# An antibody Fv against an SseB N-terminal domain from Agreia

The binder covered a largely hydrophobic surface of the target, an SseB protein N-terminal domain-containing protein from Agreia. The patch combined exposed strand backbone, a neighbouring helix and charged side chains at its rim. All structures and binding effects described here were computed, and none was measured.

Target sequence: MTDSSASGDPDFDVRLAADPVHNELEQSLLDGIRGEVRQTVFISAFLTTPVFALSRTETSGDAAEGFSPLVLSTVGGAPMLPLFTDLARVPADYLEIAPHTVALTGGRFVASVADEVGIVVNPGHPIGFELSPGALAAIRRDFTESQQG

Starting design: VH: DVQLQESGPSLVKPSQTLSLTCSVTGDSFTIWIYSWIRKFPGNRLEYMGYVFYDGDTYYNPSLKSRISITRDTSKNQYYLDLNSVTTEDTATYYCANIGLHYWGQGTLVTVSA VL: DIVLTQSPATLSVTPGNSVSLSCRASQSVSNKLHWYQQKSHESPRLLIKAASTLMSGIPSRFSGSGSGTDFTLSINSVETEDFGMYFCQQSNGGLRTFGGGTKLEIK

Folding the sequences together gives this model.
């Protein structure tokens, strides 16, 4: 997981004041960025809370039909599925290409992405994080073991 | 920043297939949709088409019978094949992202006997 | 196809003076009109996105205006580094298209 800012970054505080948290999941992420909670706390919140993905084509009520997600490129790393904690976080140029939204819990997205694809939450916003494909594989193992236990 | 780099032959004979590769690198998140554009002698630019991460494509209707754009996501590369070229296809070929914000340096391809 | 007509084809200017370049679309493209600069032996460089949004790193002497079918790129106090080709490009139709270009040259 990559944290692009710390509580001591003046650009972070200015950007956050201009666009503060919108919901409880975002508050949990902010608390994690500030070091006030551990990563496992906000990851657990992400896995159980509905978040949004974008689709190039309209989906059915099942979301499994017609889902054609945007994928982001990244340096030397895996392609990433962008997810958003609030629709207000979606960049306008993403909506021009993929105007249809899909809402599932973070856990359902983690379970459904291809093995080589990572997840980036709120790309370009200070309240966000990345999960590599390896991190997603670890989450899948831990989540599966917790459900069995 | 995102870097794109075209590679391929600079000379192609008429009736052959022009084949180019674009390699994508860089440290910014960009939408994984990549384009080919060409610039003819005389400074006319033509959008050729794009390819999505899942392999879906859009082609300029004027090229649809001759063009194929494909990709290899494991290499972070995408490709242009233009069939049955003529001297009219002589141009500088560019790869670019969908927003046409990041461009390769361009590669001049001459079609000549 | 949406045709973009740029005028003038060539614009001669003394550095320090201001110029305006025109792009006219054959049908409305809303605000989805973008401006590029291309100097000799270089790739196109995006200057203005969505009619009026100045891209990061582009000098403030560049500005864009217009909507629908009529668009203008303005350069206040032209500098010697500004000479080259300028293209408009639209993304409102299915097919992206470019204008024929305006050559900005020293008077």
């Amino acid at each position: 997981m990559t944290d692009s800012s710390a509580s001591g970054d003046p650009d972070f505080d200015v950007r956050l004041a201009a666009d503060p948290v919108h919901n409880e999941l975002e508050q949990s992420l902010l608390d994690g960025i500030r070091g006030e909670v551990r990563q496992t706390v906000f990851i657990s919140a992400f896995l159980t809370t509905p978040v949004f993905a974008l689709s190039r084509t309209e989906t059915s009520g099942d979301a499994a039909e017609g889902f054609s997600p945007l994928v982001l490129s990244t340096v030397g790393g895996a392609p990433m599925l962008p997810l958003f904690t609030d629709l207000a976080r979606v960049p306008a140029d993403y909506l021009e290409i993929a105007p249809h939204t899909v809402a599932l819990t973070g856990g359902r997205f983690v379970a459904s992405v291809a093995d080589e694809v990572g997840i980036v939450v709120n790309p370009g916003h200070p309240i966000g994080f990345e999960l590599s494909p390896g991190a997603l594989a670890a989450i899948r193992r831990d989540f599966t073991e917790s459900q069995q236990g | 920043d995102v870097q794109l780099q075209e590679s391929g032959p600079s000379l192609v004979k008429p009736s052959q297939t022009l084949s180019l590769t674009c390699s994508v690198t860089g440290d910014s998140f960009t939408i994984w949709i990549y384009s080919w554009i060409r610039k003819f002698p005389g400074n006319r630019l033509e959008y050729m088409g794009y390819v999505f991460y899942d392999g879906d494509t859009y082609y300029n209707p004027s090229l649809k019978s001759r063009i194929s754009i494909t990709r290899d996501t494991s290499k972070n590369q995408y490709y242009l094949d233009l069939n049955s070229v003529t001297t009219e296809d002589t141009a500088t070929y560019y790869c670019a992202n969908i927003g046409l914000h990041y461009w390769g340096q361009g590669t001049l391809v001459t079609v000549s006997a | 196809d949406i045709v973009l007509t740029q005028s003038p084809a060539t614009l001669s200017v003394t550095p320090g003076n201001s110029v305006s370049l025109s792009c006219r679309a054959s049908q409305s493209v809303s605000n989805k009109l973008h401006w590029y600069q291309q100097k000799s032996h270089e790739s196109p460089r995006l200057l203005i996105k969505a009619a009026s949004t100045l891209m990061s790193g582009i000098p403030s002497r560049f500005s864009g205006s217009g909507s629908g079918t009529d668009f203008t790129l303005s350069i206040n106090s032209v500098e010697t580094e500004d000479f080259g080709m300028y293209f408009c490009q639209q993304s409102n139709g299915g097919l992206r298209t470019f204008g024929g270009g305006t050559k900005l040259e020293i008077k």

Binder residues are labelled HC (heavy chain) or LC (light chain), and unlabelled residues belong to the target. Numbering runs sequentially along each chain rather than following an antibody scheme.

At the start, CDR-H1 lay along the target's Val71 to Val75 stretch, CDR-H2 met Arg56 and Pro79, and CDR-H3 touched Ile97. The framework residue LC Lys49 formed a salt bridge with Asp93.

## 1. HC Gly26Thr + Asp54Ser

HC Gly26, in CDR-H1, made a backbone hydrogen bond with Val75, and HC Asp54, in CDR-H2, formed a salt bridge with Arg56. The mutant was predicted to be a poorer binder than the starting design, which was kept. No reliable pose emerged. Serine cannot supply the lost charge, but the paired replacements left the cause uncertain.

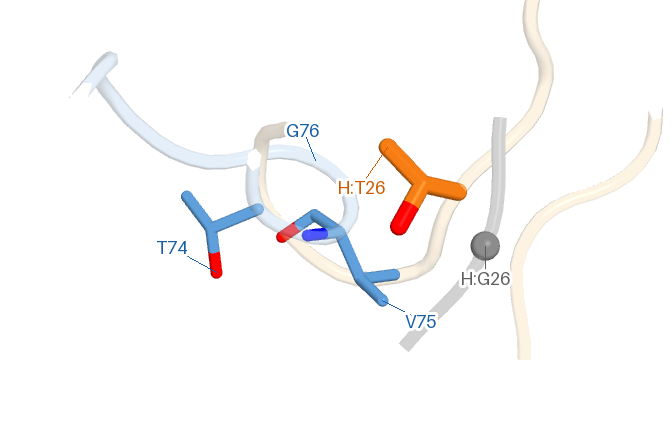
HC Gly26Thr laid onto the earlier pose near Thr74, Val75 and Gly76, with the old side chain gray, the new one orange and target residues blue, as in all close-ups. The close-ups each come from a single predicted structure, whose polar contacts are dashed; the text goes by what most predictions agree on, which may be fewer bonds.

## 2. HC Tyr34Phe + Tyr53Ala

HC Tyr34 hydrogen-bonded to Ser73, while HC Tyr53, in CDR-H2, rested against Val71 and Pro79. The predicted consequence was greatly weakened binding, and the starting design stayed. The mutant could not be placed with confidence. Losing a hydroxyl at one site and an aromatic ring at the other probably removed both polar and hydrophobic support.

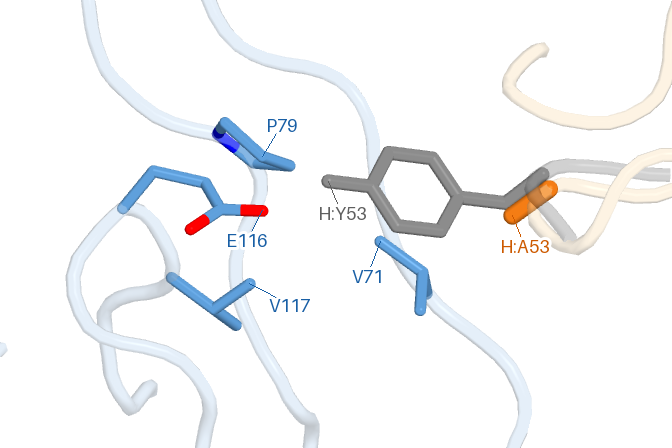
HC Tyr53Ala laid onto the earlier pose beside Val71, Pro79, Glu116 and Val117.

## 3. HC Ile31Phe

HC Ile31, in CDR-H1, nestled among Leu70 and the helix residues Tyr94 and Ile97. This replacement was predicted to lower affinity sharply and was dropped. Its pose was uncertain, but as a lone change it implicated the position directly. The space probably suited a compact aliphatic group better than a large, rigid ring.

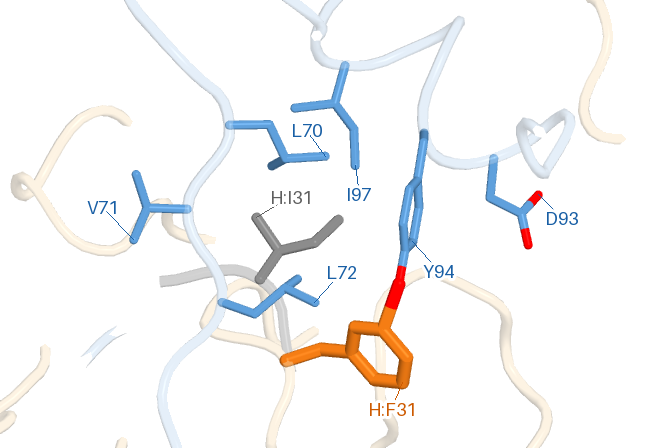
HC Ile31Phe with Leu70, Val71, Leu72, Asp93, Tyr94 and Ile97.

## 4. HC Trp32Phe + Ile33Ala

In CDR-H1, HC Trp32 made a backbone hydrogen bond with Val71, lay against Val71 and Ser73, and hydrogen-bonded to Ser73. HC Ile33 touched Ile97. Tighter binding was computed for this mutant, which became the best design so far.

HC Phe32 kept the backbone bond and the packing on Ser73. HC Ala33 made no lasting contact, but HC Phe52 now reached Ile97. The smaller side chains may have let the loops settle differently, although neither replacement was tested alone.

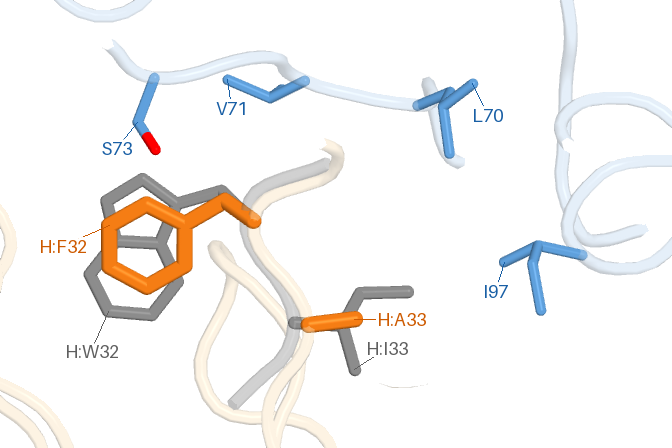
HC Trp32Phe + Ile33Ala with Leu70, Val71, Ser73 and Ile97.

## 5. HC Phe52Trp

HC Phe52, in CDR-H2, lay against Arg56 and Ile97. The mutant was predicted to engage the target about as strongly as the best design so far and was not adopted.

Tryptophan additionally touched Pro69, Leu70 and Ala98 and hydrogen-bonded to Ser68 and the Pro69 backbone. HC Phe32 also gained packing, but HC Asp54 lost its salt bridge with Arg56, which may have cancelled the gains.

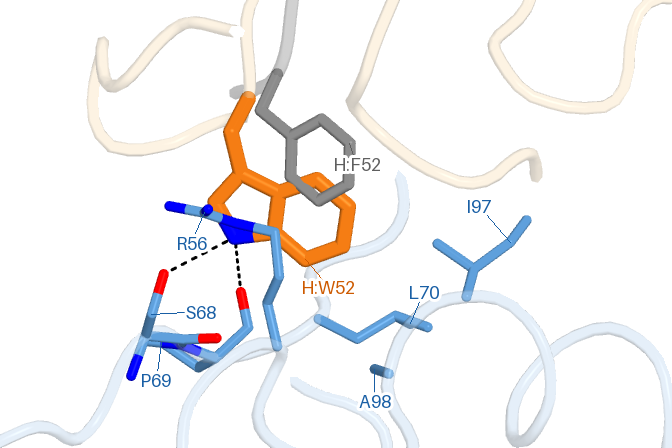
HC Phe52Trp with Arg56, Ser68, Pro69, Leu70, Ile97 and Ala98.

## 6. HC Thr30Pro + Phe32Thr

HC Thr30 and HC Phe32 paired their backbones with Ser73 and Val71, respectively, and the ring also touched Ser73. In the prediction, these replacements strongly destabilized the complex, and they were discarded. No dependable pose was found. Proline lacks an amide hydrogen and restricts the backbone, so it may have disrupted the pairing, while threonine offered less hydrophobic surface.

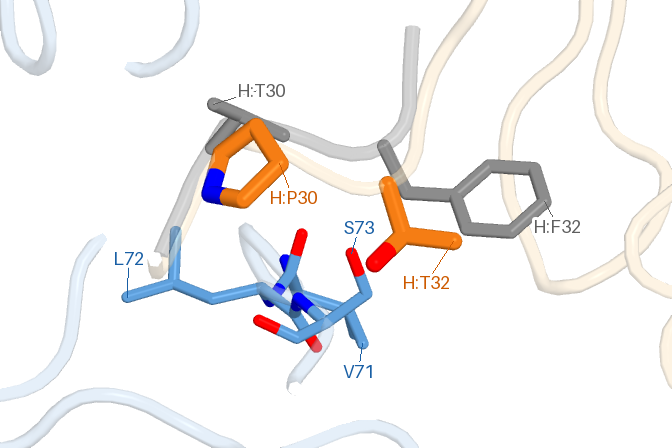
HC Thr30Pro + Phe32Thr with Val71, Leu72 and Ser73.

## 7. HC Asp56Phe

HC Asp56, in CDR-H2, formed a salt bridge with the target's Arg56. The mutant behaved as a weaker binder in the model and was set aside. The ring packed against Arg56, and CDR-H1 gained some packing but lost the HC Gly26 bond to Val75. Nonpolar contact apparently could not substitute for charge pairing here.

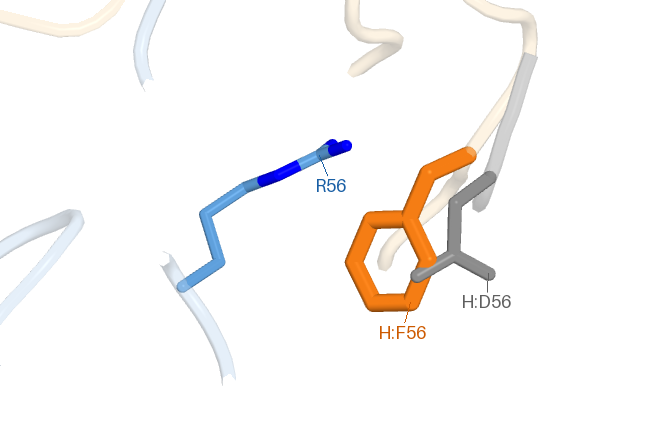
HC Asp56Phe beside the target's Arg56.

## 8. HC Phe29Leu + Thr30Ser

HC Phe29, in CDR-H1, sat among Leu72, Thr74, Met80, Val120 and Glu130, and HC Thr30 bonded to the Ser73 backbone. The expected consequence was much weaker binding, so the best design so far stood. The pose was unresolved. Serine can make the same backbone bond, so leucine underfilling the pocket seemed the likelier cause, though this was not isolated.

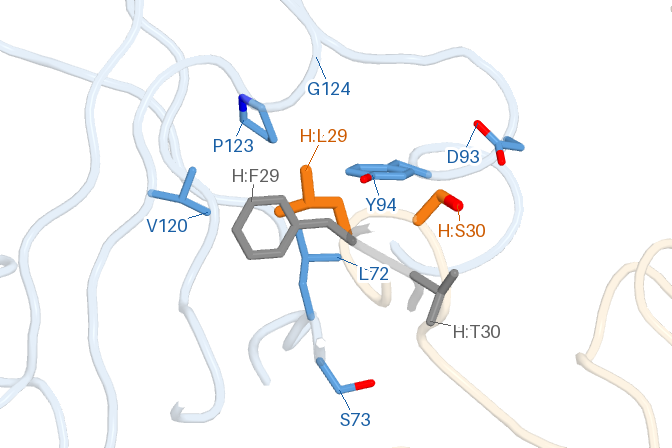
HC Phe29Leu + Thr30Ser laid onto the earlier pose, with Leu72, Ser73, Tyr94 and Val120 among the residues drawn.

## 9. HC Phe52Asn + Asp54Ser

HC Phe52 contacted Arg56 and Ile97, and HC Asp54 paired with Arg56. This combination was predicted to be strongly affinity-lowering and was not kept. It yielded no trustworthy pose. Removing both a ring and a negative charge probably left Arg56 poorly matched.

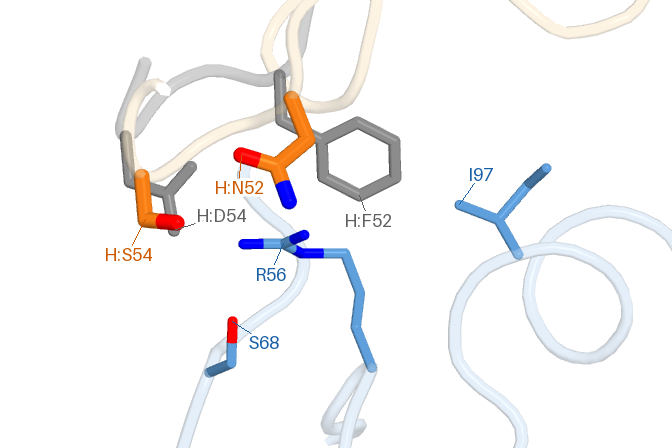
HC Phe52Asn + Asp54Ser laid onto the earlier pose near Arg56, Ser68 and Ile97.

## 10. HC Gly26Val

HC Gly26 contributed only its backbone hydrogen bond with Val75. Tighter binding was computed for the mutant, making it the best design so far.

Valine gave up that bond and packed against Ser73 and Thr74. HC Phe29 reached Pro123, while HC Phe32 lost its packing on Ser73. The added nonpolar contact probably outweighed these losses. Mutant 1 had placed similarly shaped threonine here, so its predicted decline may have reflected the hydroxyl or the accompanying HC Asp54Ser.

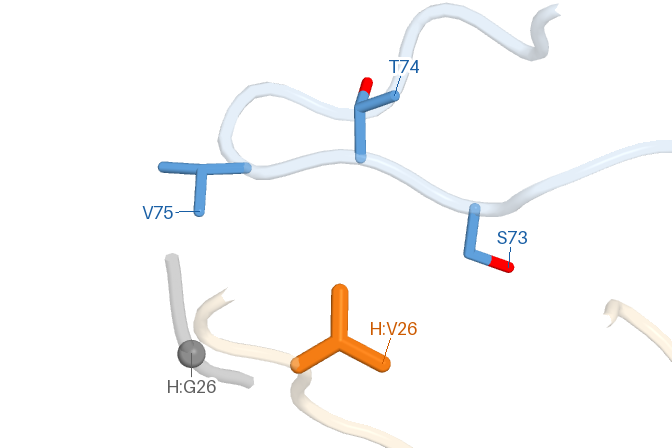
HC Gly26Val with Ser73, Thr74 and Val75.

## 11. HC Phe32Tyr + Gly99Leu

HC Phe32 now held only its backbone bond with Val71, and HC Gly99, in CDR-H3, had no stable contact. The mutant was predicted to engage the target more strongly than the best design so far and took its place.

HC Tyr32 kept the bond, packed against Val71, Leu72, Ser73, Gly77 and Pro79, and hydrogen-bonded to the Gly77 backbone. HC Leu99 reached Asp93 and Ile97, and the LC Lys49 salt bridge with Asp93, which had lapsed, returned. Both replacements plausibly covered unused surface, but their shares could not be separated.

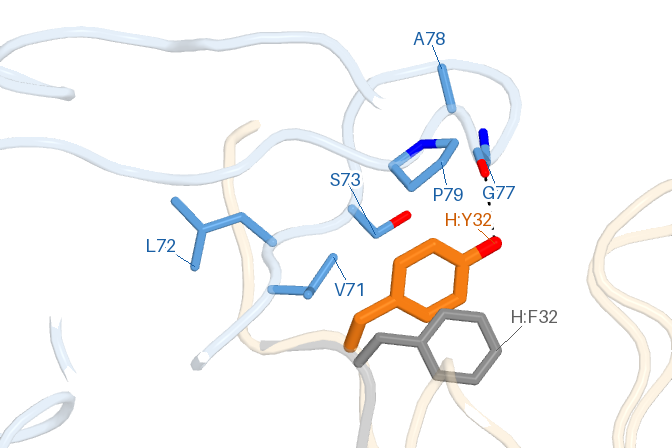
HC Phe32Tyr with Val71, Leu72, Ser73, Gly77, Ala78 and Pro79.

## 12. HC Tyr32Ile + Tyr34Arg

HC Tyr32 spanned the surface from Val71 to Pro79, whereas HC Tyr34 by now only grazed Ser73. The modelled outcome was a complex of about unchanged stability, and the replacements were not carried forward.

Isoleucine retained the backbone bond and most of the packing, without reaching Gly77. Arginine found no steady partner, and HC Ile31 shifted from Ile97 to Leu72. Hydrophobic coverage at HC position 32 seemed to matter more than the ring or its hydroxyl.

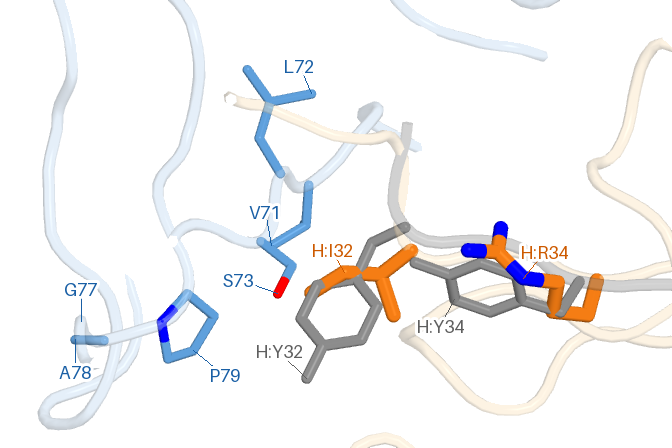
HC Tyr32Ile + Tyr34Arg with Val71, Leu72, Ser73, Gly77 and Pro79.

## 13. HC Phe29Tyr + Ile98Leu

HC Phe29 occupied the pocket around Leu72, Met80 and Val120, and HC Ile98, in CDR-H3, touched Ile97. The mutant was predicted to be roughly equivalent to the best design so far, which was retained. Tyrosine gained a hydrogen bond to Glu130 but lost contact with Met80, possibly an even trade. Leucine still touched Ile97.

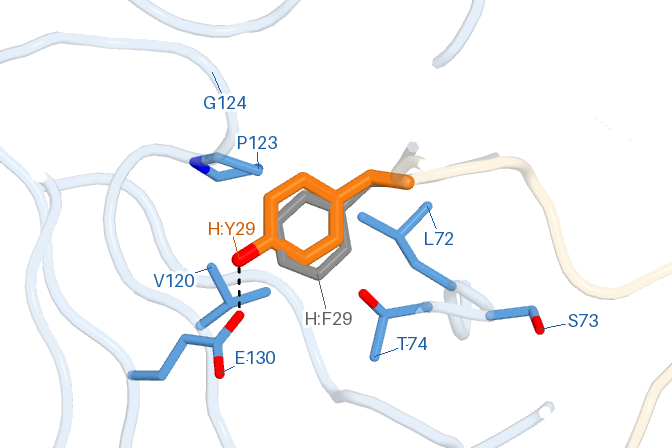
HC Phe29Tyr with Leu72, Thr74, Val120, Pro123 and Glu130.

## 14. HC Tyr53Lys + Asp56Gly

HC Tyr53 lay on Val71 and Pro79 and by this stage hydrogen-bonded to Glu116, while HC Asp56 paired with Arg56. The predicted consequence was severely weakened binding, and the mutant was dropped.

Lysine kept contact with Val71 and Pro79 and formed a salt bridge with Glu116. Glycine scarcely reached Arg56, and HC Phe29 lost Pro123. The new charge pair apparently did not repay the loss of the old one and of the ring.

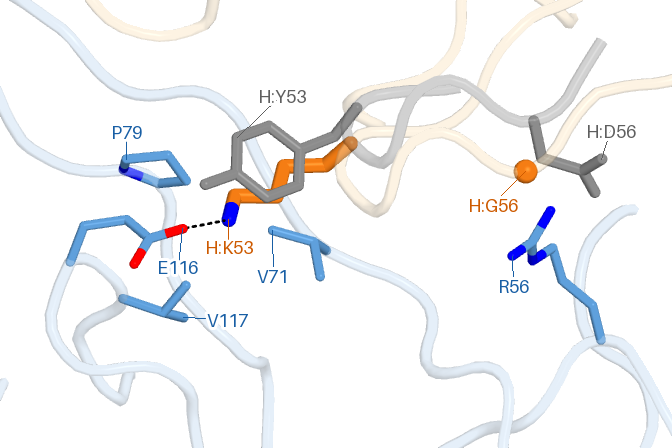
HC Tyr53Lys + Asp56Gly with Arg56, Val71, Pro79, Glu116 and Val117.

## What this target wants from a binder

The best design overall was mutant 11, carrying HC Gly26Val + Trp32Tyr + Ile33Ala + Gly99Leu. It was predicted to bind far better than the start, with a confidently modelled interface.

Final design: VH: DVQLQESGPSLVKPSQTLSLTCSVTVDSFTIYAYSWIRKFPGNRLEYMGYVFYDGDTYYNPSLKSRISITRDTSKNQYYLDLNSVTTEDTATYYCANILLHYWGQGTLVTVSA VL: DIVLTQSPATLSVTPGNSVSLSCRASQSVSNKLHWYQQKSHESPRLLIKAASTLMSGIPSRFSGSGSGTDFTLSINSVETEDFGMYFCQQSNGGLRTFGGGTKLEIK

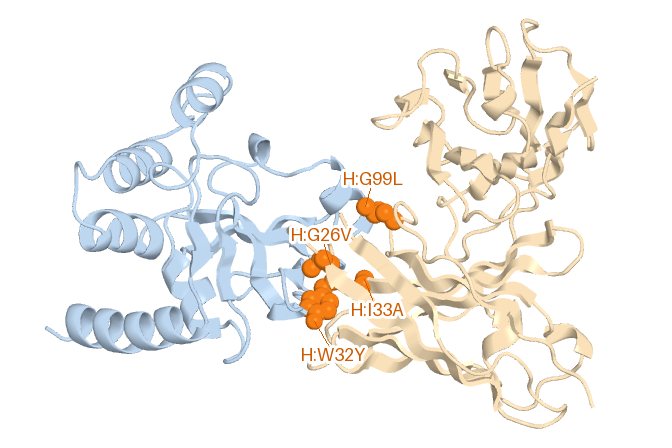
The final complex, with the target pale blue, the binder pale orange and side chains that differ from the start as orange spheres.

The predictions favored a CDR-H1 whose backbone paired with Ser73 and Val71 through HC positions 30 and 32. Around that pairing they favored valine at HC 26, an aromatic ring at HC 29, compact isoleucine at HC 31, and tyrosine or isoleucine at HC 32.

In CDR-H2, they favored aromatics at HC 52 and 53 and aspartates at HC 54 and 56 facing Arg56. Aliphatic side chains at HC 98 and 99 suited Ile97, with LC Lys49 pairing with Asp93 nearby.

The clearest things to avoid were phenylalanine at HC 31 and loss of the charge at HC 56. Paired replacements also cautioned against proline at HC 30 and against removing the rings at HC 29, 52 or 53. Extra contacts did not reliably improve predicted binding when they displaced existing ones.